# Fitting a nanobody to an acidic surface with a hydrophobic centre

How does a binder cover exposed hydrophobic side chains when carboxylates lie all around them? Excluding water favours the former but is costly for the latter, unless they find new partners. This site on an ATPase from Cytophagales poses that problem.

The target, possibly a single domain of the protein: MENTYPTIVAAVTGIISKNKGVKRSAILVKDNLKELGLDQLDVVDLILAVEKKYHITIPDEVPVETVTDLARFVYTHAAA

The starting binder, a nanobody: QVQLVESGGGLVQAGGSLRLSCAASGSISRIFSMGWYRQAPGKQRELVAAIFASGRTDYADSVKGRFTISRDNAKNTVYLQMNSLKPGDTAVYYCNLVIRSRGTADVYWGQGTQVTVSS

Backbone model:
């Protein structure tokens, strides 16, 4: 599997499910991290896990509010 | 090495207002976020409000529209303006600071300030 947008979405979803205990089906319905029950600390942990997995750096100035925000950033920055 | 000092708590009647302050001092570098959590007796600590380096703010649904988080970057100080207070807002409020470094994040907590809302 390559770093396609759907595979990145699946990976981010998996990290959230594993770390927060949120079911994957709930993440597919709700894209917003706050609505999924992630607080500020959960968001920083998610960002760190994604940075480690894809060997990228996500600047603090990049707003991360949704799974889509994070997946889009990874898609545009990792496969290079 | 990083110290957080909260102030502004106290006793207030329902419908009243309070403003909490949290000043960060010490070796402060790349701030990812600052925020406020609260914990009532017998309950889990919950996020009240956070402000991120990106400018994003998050609020608990129970306080949205009543509380406002703000930050003074020159003073490394975060504020929580609490309006239309309810007895259910009674809790110890903790300041929180997240500093990011290479591949890690350090989380700092204040000692807490009591907010009591009487009916």
């Amino acid at each position: 599997m390559e770093n396609t947008y759907p595979t990145i979405v699946a990976a981010v979803t998996g990290i959230i499910s594993k770390n927060k205990g949120v079911k994957r089906s709930a993440i597919l319905v709700k894209d917003n991290l706050k609505e999924l029950g992630l607080d500020q600390l959960d968001v920083v942990d998610l960002i760190l896990a994604v940075e480690k997995k894809y060997h990228i750096t996500i600047p603090d100035e990049v707003p991360v509010e949704t799974v889509t925000d994070l997946a889009r950033f990874v898609y545009t920055h990792a496969a290079a | 090495q990083v110290q957080l000092v909260e102030s502004g708590g106290g006793l207030v009647q329902a419908g009243g207002s309070l403003r909490l302050s949290c000043a960060a001092s010490g070796s402060i570098s790349r701030i990812f976020s600052m925020g406020w959590y609260r914990q009532a007796p017998g309950k889990q600590r919950e996020l009240v409000a956070a402000i991120f380096a990106s400018g994003r703010t998050d609020y608990a649904d129970s306080v949205k529209g009543r509380f406002t988080i703000s930050r003074d970057n020159a003073k490394n100080t975060v504020y929580l303006q609490m309006n239309s207070l309810k007895p259910g807002d009674t809790a110890v409020y903790y300041c929180n600071l997240v500093i990011r470094s290479r591949g890690t994040a350090d989380v700092y907590w204040g000692q807490g300030t009591q907010v009591t809302v009487s009916s």

Numbering is sequential along each chain and follows no antibody scheme. However plausible they seem, all structures and binding effects here are computed, not measured. Each mutant is made from, and compared with, the reference, meaning the best design so far.

## CDR3 and the target's carboxylates

Which direction does binding move with p.Arg100Gly?

Result: Sharply downward, by prediction. In the reference, binder Arg100 rests against target Val44, forms salt bridges with Glu51 and Asp60, and hydrogen-bonds to the Ile58 backbone. Glycine has no side chain for this work, and the mutant cannot be placed reliably.

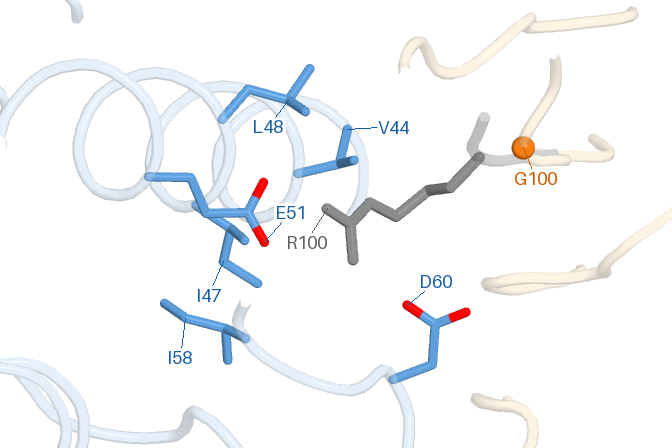
p.Arg100Gly laid onto the reference pose, with the old side chain gray, the new residue orange, and target residues including Glu51 and Asp60 blue. Here and below, any dashes link polar atoms that lie close in one sampled model; the text follows the consensus of the predictions, so the two can differ.

Is the p.Arg100Gln version a better binder than the reference?

Result: No, it is predicted to be far poorer. No dependable binding arrangement emerges. Glutamine can hydrogen-bond but is shorter and neutral, suggesting that target Glu51 and Asp60 call for reach and positive charge.

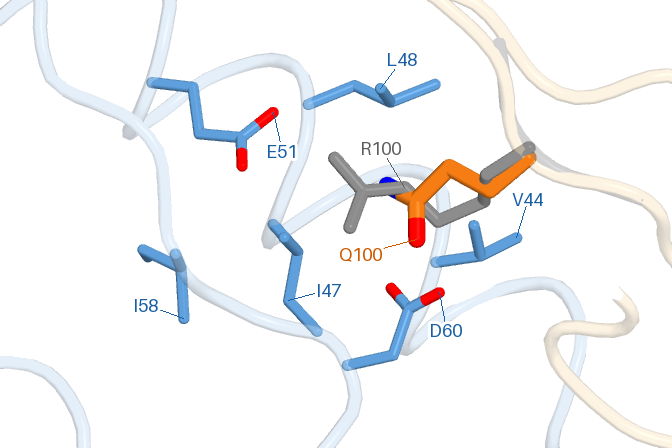
p.Arg100Gln laid onto the reference pose beside target Glu51, Ile58 and Asp60.

## CDR2 and the central face

Is p.Tyr59Thr worth pursuing?

Result: Not for binding, which is predicted to stay about level. Both residues hydrogen-bond to target Lys34 through their backbone, which probably explains the tolerance. Tyr59 stays.

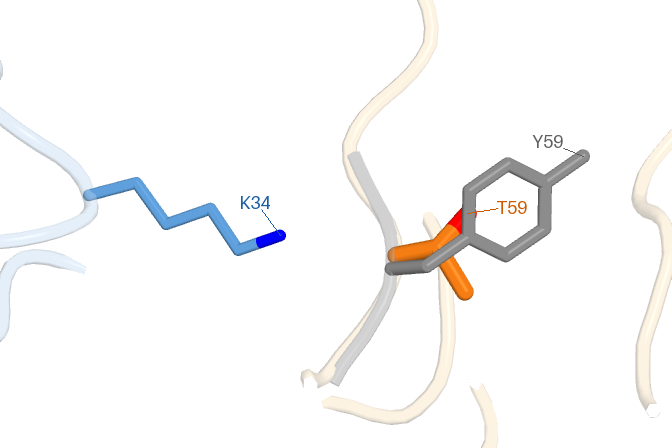
p.Tyr59Thr beside target Lys34.

What about combining p.Phe32Asp, p.Phe52Leu and p.Val98Gln: is it worth it?

Result: Probably not; binding is predicted to fall steeply. In the reference, binder Phe32 covers target Val44, Ile47 and Asp60, binder Val98 also meets Val44, and binder Phe52 lies against target Gln40. The mutant's placement is uncertain. Polar groups plausibly suit the hydrophobic patch badly, but no substitution is tested alone here.

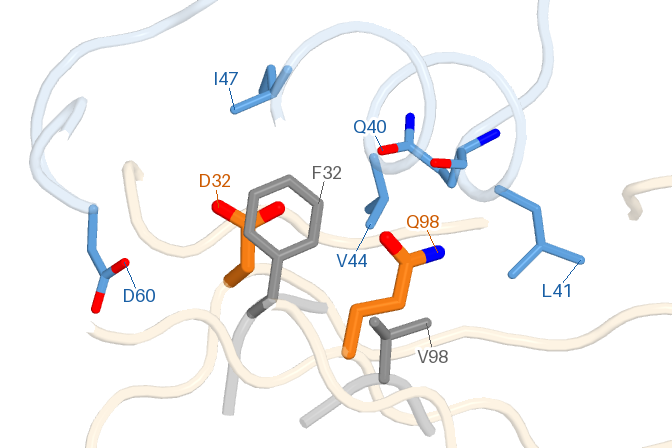
p.Val98Gln and p.Phe32Asp with target Gln40, Val44, Ile47 and Asp60.

Should p.Arg30Phe with p.Phe52Ile and p.Asn96Phe be considered a gain-of-binding mutant?

Result: No, a large loss is predicted. Phenylalanine can reproduce neither binder Arg30's salt bridge to target Asp60 nor binder Asn96's hydrogen bond to target Gln40, and isoleucine removes the ring beside Gln40. No convincing complex emerges, and any of these changes could be responsible.

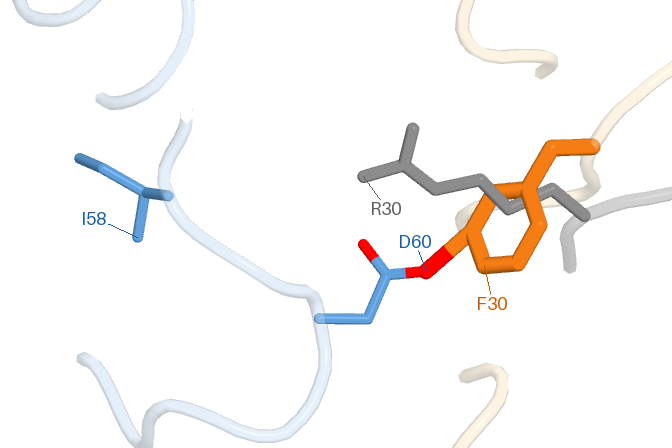
p.Arg30Phe near target Ile58 and Asp60.

Is the mutant carrying p.Met34Ser, p.Asp58Asn and p.Arg100Lys a poorer binder than the reference?

Result: No, it is predicted to bind better, and it becomes the reference. Binder Lys100 keeps the links to target Glu51, Asp60 and the Ile58 backbone, while its packing shifts from Val44 to Ile47 and Leu48. Binder Asn58 settles against target Lys34, which aspartate only grazes. Binder Ser34, like methionine, hardly reaches target Gln40, and binder Tyr37 loses its hydrogen bond to target Asp39. The credit belongs to the combination.

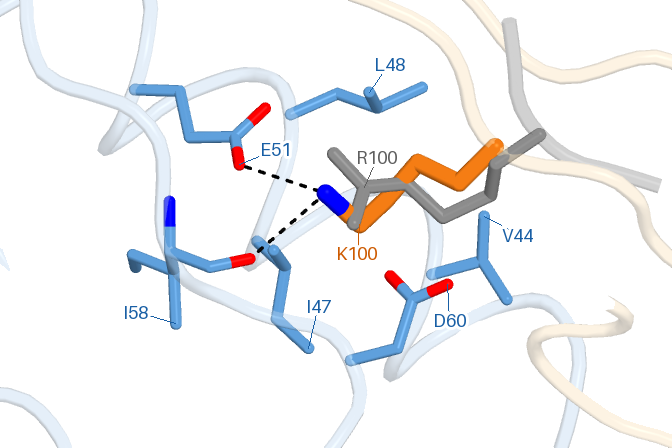
p.Arg100Lys among target Val44, Ile47, Leu48, Glu51, Ile58 and Asp60.

## The rim at target Lys34 and Leu48

Which way does binding move with p.Tyr59Arg?

Result: Nowhere much; the prediction stays flat. The backbone hydrogen bond to target Lys34 persists, as it does with threonine, so the side chain seems to matter little. Tyr59 remains.

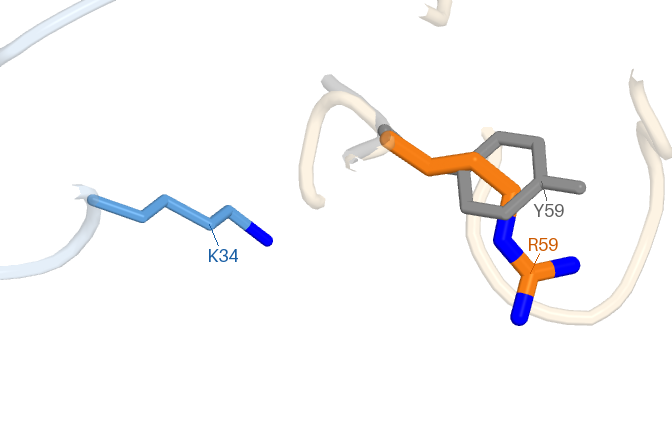
p.Tyr59Arg beside target Lys34.

Does p.Thr104His make a better binder than the reference?

Result: No, they are predicted to be on par. Either residue at this CDR3 position only brushes target Leu48, and the substitution is not kept.

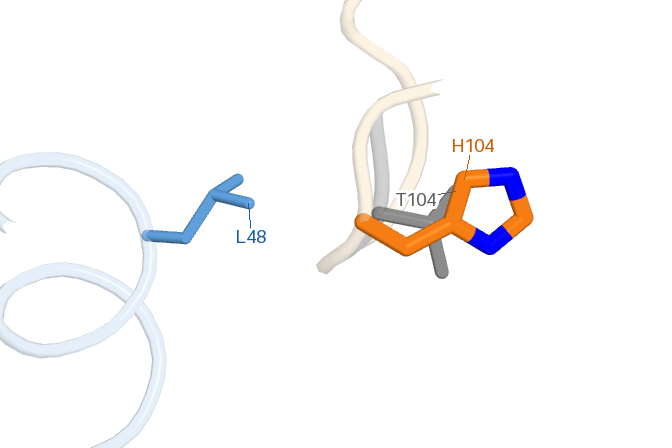
p.Thr104His near target Leu48.

## Around target Gln40

Is p.Gly35Gln worth pursuing for binding?

Result: No, it is expected to bind much worse. Binder Gly35 has only marginal contact with target Gln40, yet the mutant has no trustworthy placement. There may be no room for a side chain here.

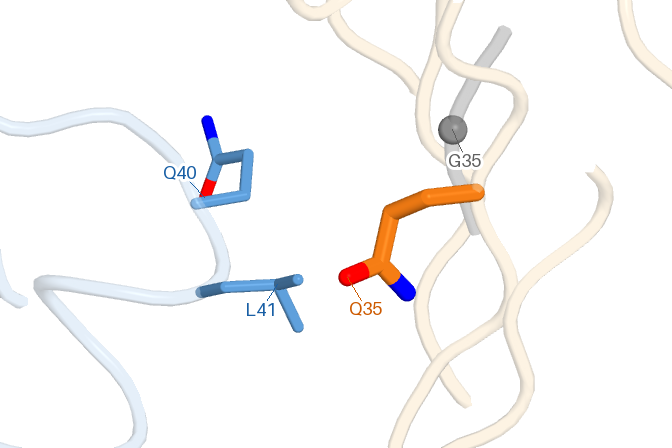
p.Gly35Gln with target Gln40 and Leu41.

How about p.Phe52Leu on its own?

Result: Probably not worthwhile; predicted binding falls. Leucine still meets target Gln40, but binder Ser33 and Tyr37 lose their hydrogen bonds to it, and binder Ser54 leaves target Pro63. New contacts from binder Tyr37 to target Asp39 and binder Lys100 to target Val44 apparently do not compensate. The ring may hold Gln40 in place for its polar partners.

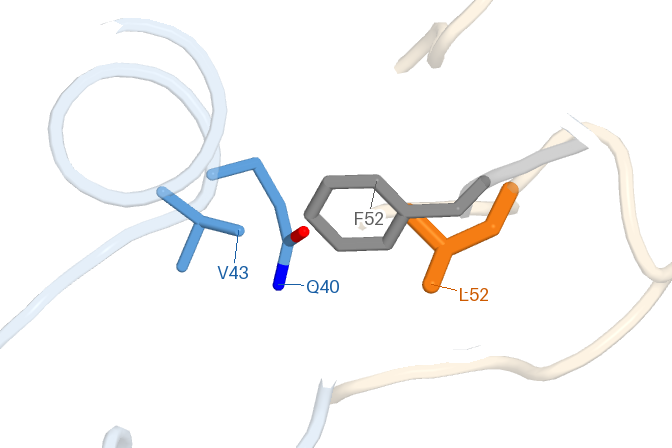
p.Phe52Leu beside target Gln40 and Val43.

## The CDR3 and CDR1 loops

Does p.Thr104Tyr count as a gain-of-binding substitution?

Result: Yes, a gain is predicted, and Tyr104 joins the reference. Tyrosine only skims target Leu48, just as threonine and histidine do, so the contacts do not explain the improvement.

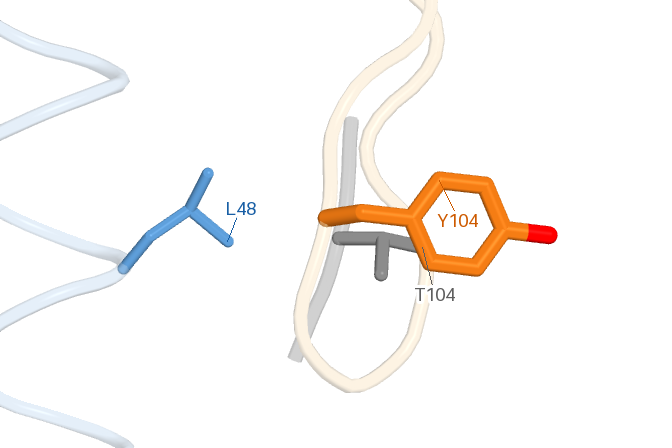
p.Thr104Tyr near target Leu48.

Do p.Arg30Ser, p.Lys100Arg and p.Ala105Val together make a poorer binder?

Result: Yes, a far poorer one by prediction. Binder Arg30 pairs with target Glu61 in the current reference, and serine forfeits that salt bridge. Binder Arg100 keeps lysine's polar links but loses its packing against target Val44, Ile47 and Leu48, while binder Val105 fits closer to Val44 and Leu48 than alanine does.

Elsewhere, binder Phe32 and Ala53 lose their packing with target Asp60, and binder Ser54 with target Glu61, although binder Tyr37 gains contact with target Asp39 and Leu41. A looser hold on the acidic loop may explain the loss, but no single substitution can be blamed.

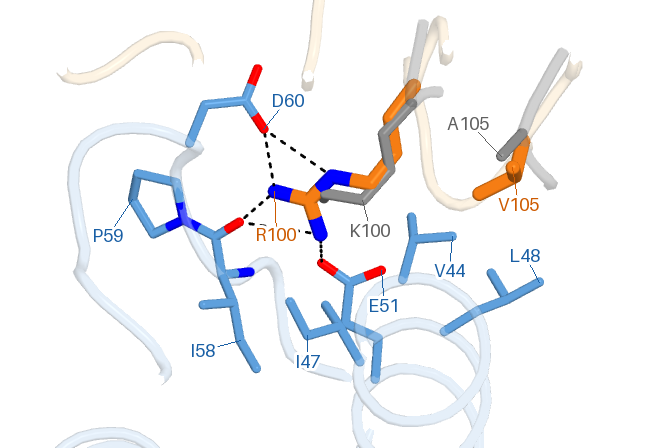
p.Lys100Arg and p.Ala105Val with target Val44, Ile47, Leu48, Glu51 and Asp60.

Where does p.Ser34Gly take binding?

Result: Far downward, in the prediction. Binder Ser34 scarcely meets target Gln40, so direct contact does not explain why the mutant lacks a reliable pose. Since methionine and serine are both accommodated, glycine may make the local backbone too flexible.

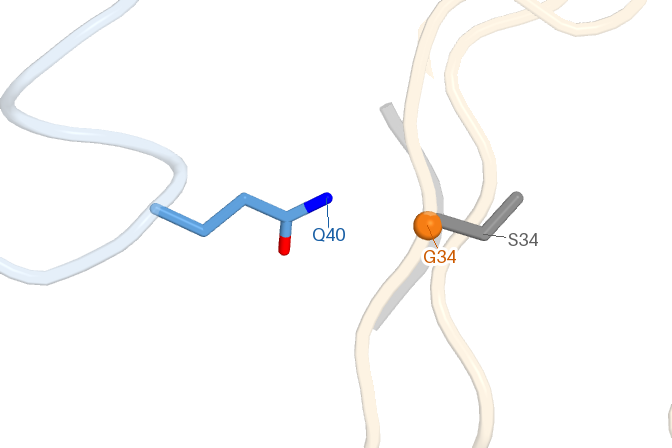
p.Ser34Gly laid onto the reference pose near target Gln40.

Is the p.Arg30Leu version a better binder than the reference?

Result: No, it is predicted to be poorer. Leucine lies against target Asp60 and gives up the salt bridge to Glu61, while binder Phe52 gains contact with target Val43. A positive side chain probably suits this acidic loop better than a hydrocarbon.

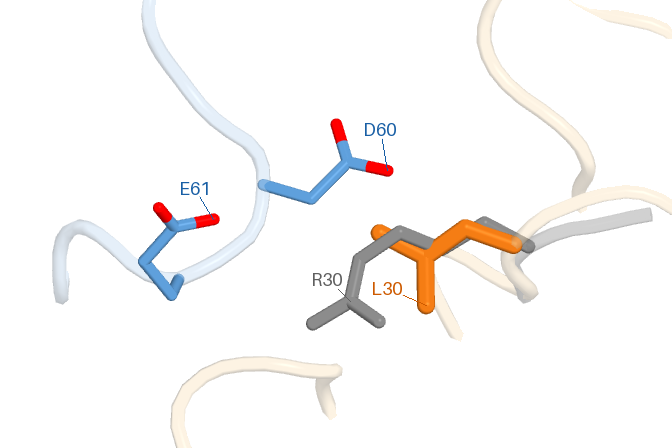
p.Arg30Leu beside target Asp60 and Glu61.

Is p.Ser101Arg worth pursuing?

Result: Yes, it is predicted to bind better and is carried forward. Like serine, arginine makes only glancing contact with target Leu48. Elsewhere, hydrogen bonds form from binder Tyr37 to target Asp39 and from binder Arg56 to the target Val64 backbone, and binder Ala105 closes onto target Val44. The benefit may be indirect, through altered seating or attraction to the acidic surface.

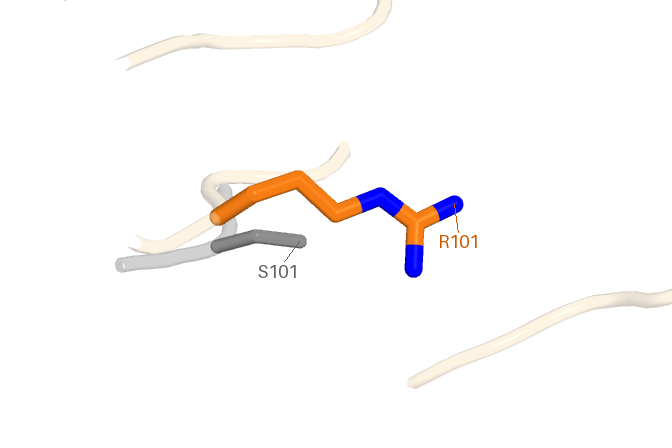
p.Ser101Arg, with no target residue close enough to be drawn.

## The hydrophobic patch and the target's acidic loop

Would p.Phe32Tyr, p.Gly35Met and p.Arg56Lys be worth making together?

Result: Probably not; a steep fall in binding is predicted, with no credible pose. Tyrosine adds a hydroxyl to the ring facing target Val44 and Ile47. Lysine keeps the charge of binder Arg56 but may not engage both target Glu65 and the Val64 backbone. Crowding by binder Met35 would fit the glutamine result, though the causes cannot be separated.

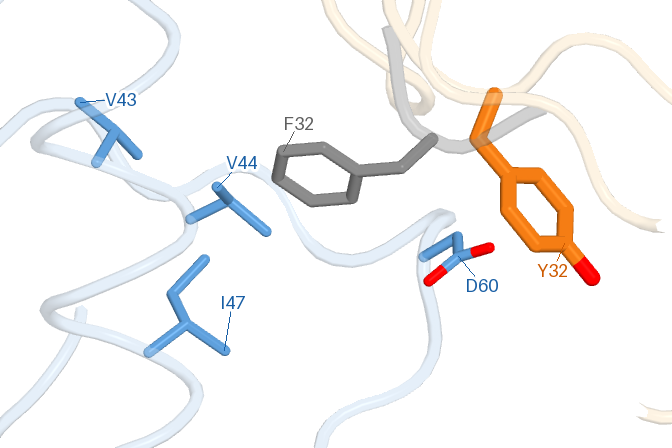
p.Phe32Tyr laid onto the reference pose by target Val43, Val44, Ile47 and Asp60.

Should p.Ala53Tyr with p.Ser54Arg and p.Asn96Lys be considered a gain-of-binding mutant?

Result: No, it loses heavily in predicted binding, and its position on the target is unresolved. In the reference, binder Ala53 sits against target Asp60, and binder Ser54 against target Glu61 and Pro63. Larger residues may crowd that loop, while lysine may disrupt binder Asn96's hydrogen bond to target Gln40. Added positive charge evidently guarantees nothing.

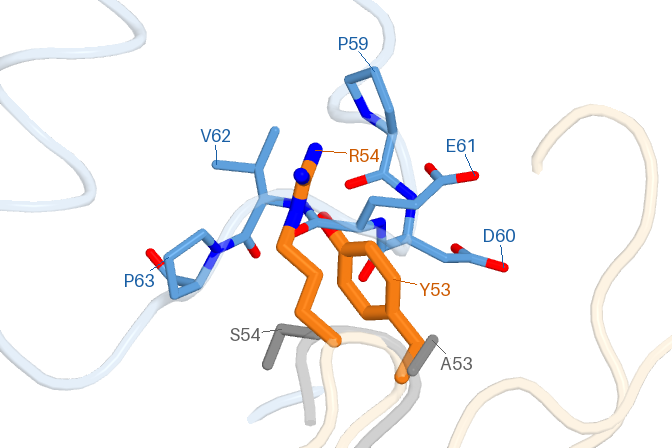
p.Ser54Arg and p.Ala53Tyr laid onto the reference pose along target Pro59 to Pro63.

Is the mutant with p.Ser54Gly, p.Arg56Thr and p.Tyr104Thr a poorer binder than the reference?

Result: Yes, it is predicted to be poorer. Binder Gly54 only grazes the target loop. Binder Thr56 still touches target Glu65 but lacks the salt bridge and the bond to the Val64 backbone. Binder Tyr37 loses its bond to target Asp39, and binder Lys100 its packing with target Val44, although a potentially repulsive approach of binder Lys64 to target Lys34 also disappears. Restoring Thr104 undoes an earlier gain, so CDR2 need not account for the whole loss.

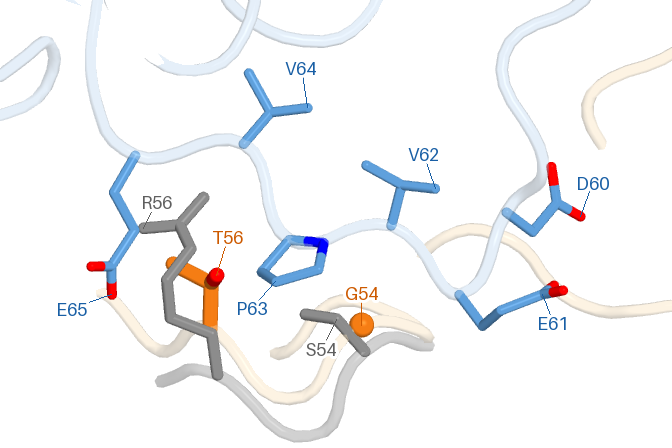
p.Ser54Gly and p.Arg56Thr along target Asp60 to Glu65.

## The whole interface

The best design carries p.Met34Ser, p.Asp58Asn, p.Arg100Lys, p.Ser101Arg and p.Thr104Tyr. It is predicted to bind far better than the starting nanobody, and its interface is modelled with confidence.

Its sequence: QVQLVESGGGLVQAGGSLRLSCAASGSISRIFSSGWYRQAPGKQRELVAAIFASGRTNYADSVKGRFTISRDNAKNTVYLQMNSLKPGDTAVYYCNLVIKRRGYADVYWGQGTQVTVSS

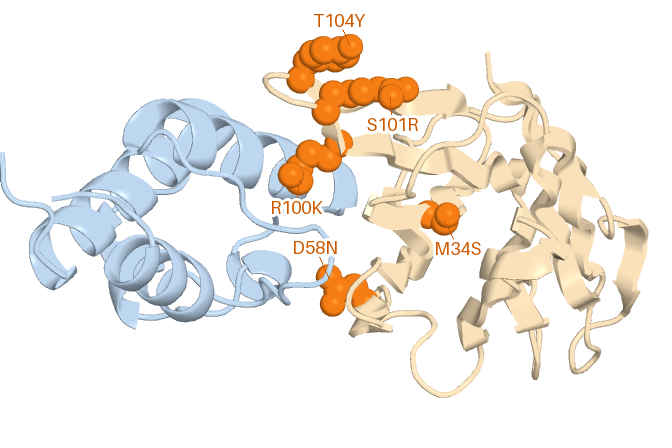
The final complex, with the target pale blue, the binder pale orange and side chains that differ from the start as orange spheres.

What, then, does this target want? The predictions favour a long, positive side chain at binder position 100, reaching target Glu51, Asp60 and the Ile58 backbone. Lysine fills that role in the best design, though it is never compared with arginine in isolation. Binder Arg56 pairs with target Glu65. Arginine is also favoured at binder positions 30 and 101, and tyrosine at 104, although none makes a close contact in the final model.

At the centre, the favoured design covers target Leu41, Val44 and Ile47 with hydrophobic binder residues Phe32, Val98, Ala105, Val107 and Trp109. It surrounds target Gln40 with the binder's Phe52 ring and hydrogen bonds from Ser33, Tyr37 and Asn96. Binder position 59, which acts through its backbone, tolerates varied side chains.

The predictions argue against a neutral residue at binder position 100, leucine at 30 or 52, glycine at 34 and a large side chain at 35. Less certainly, because the evidence comes from combined substitutions, they also discourage polar groups at 32 and 98, bulk at 53 and 54, and replacing Arg56 or Asn96.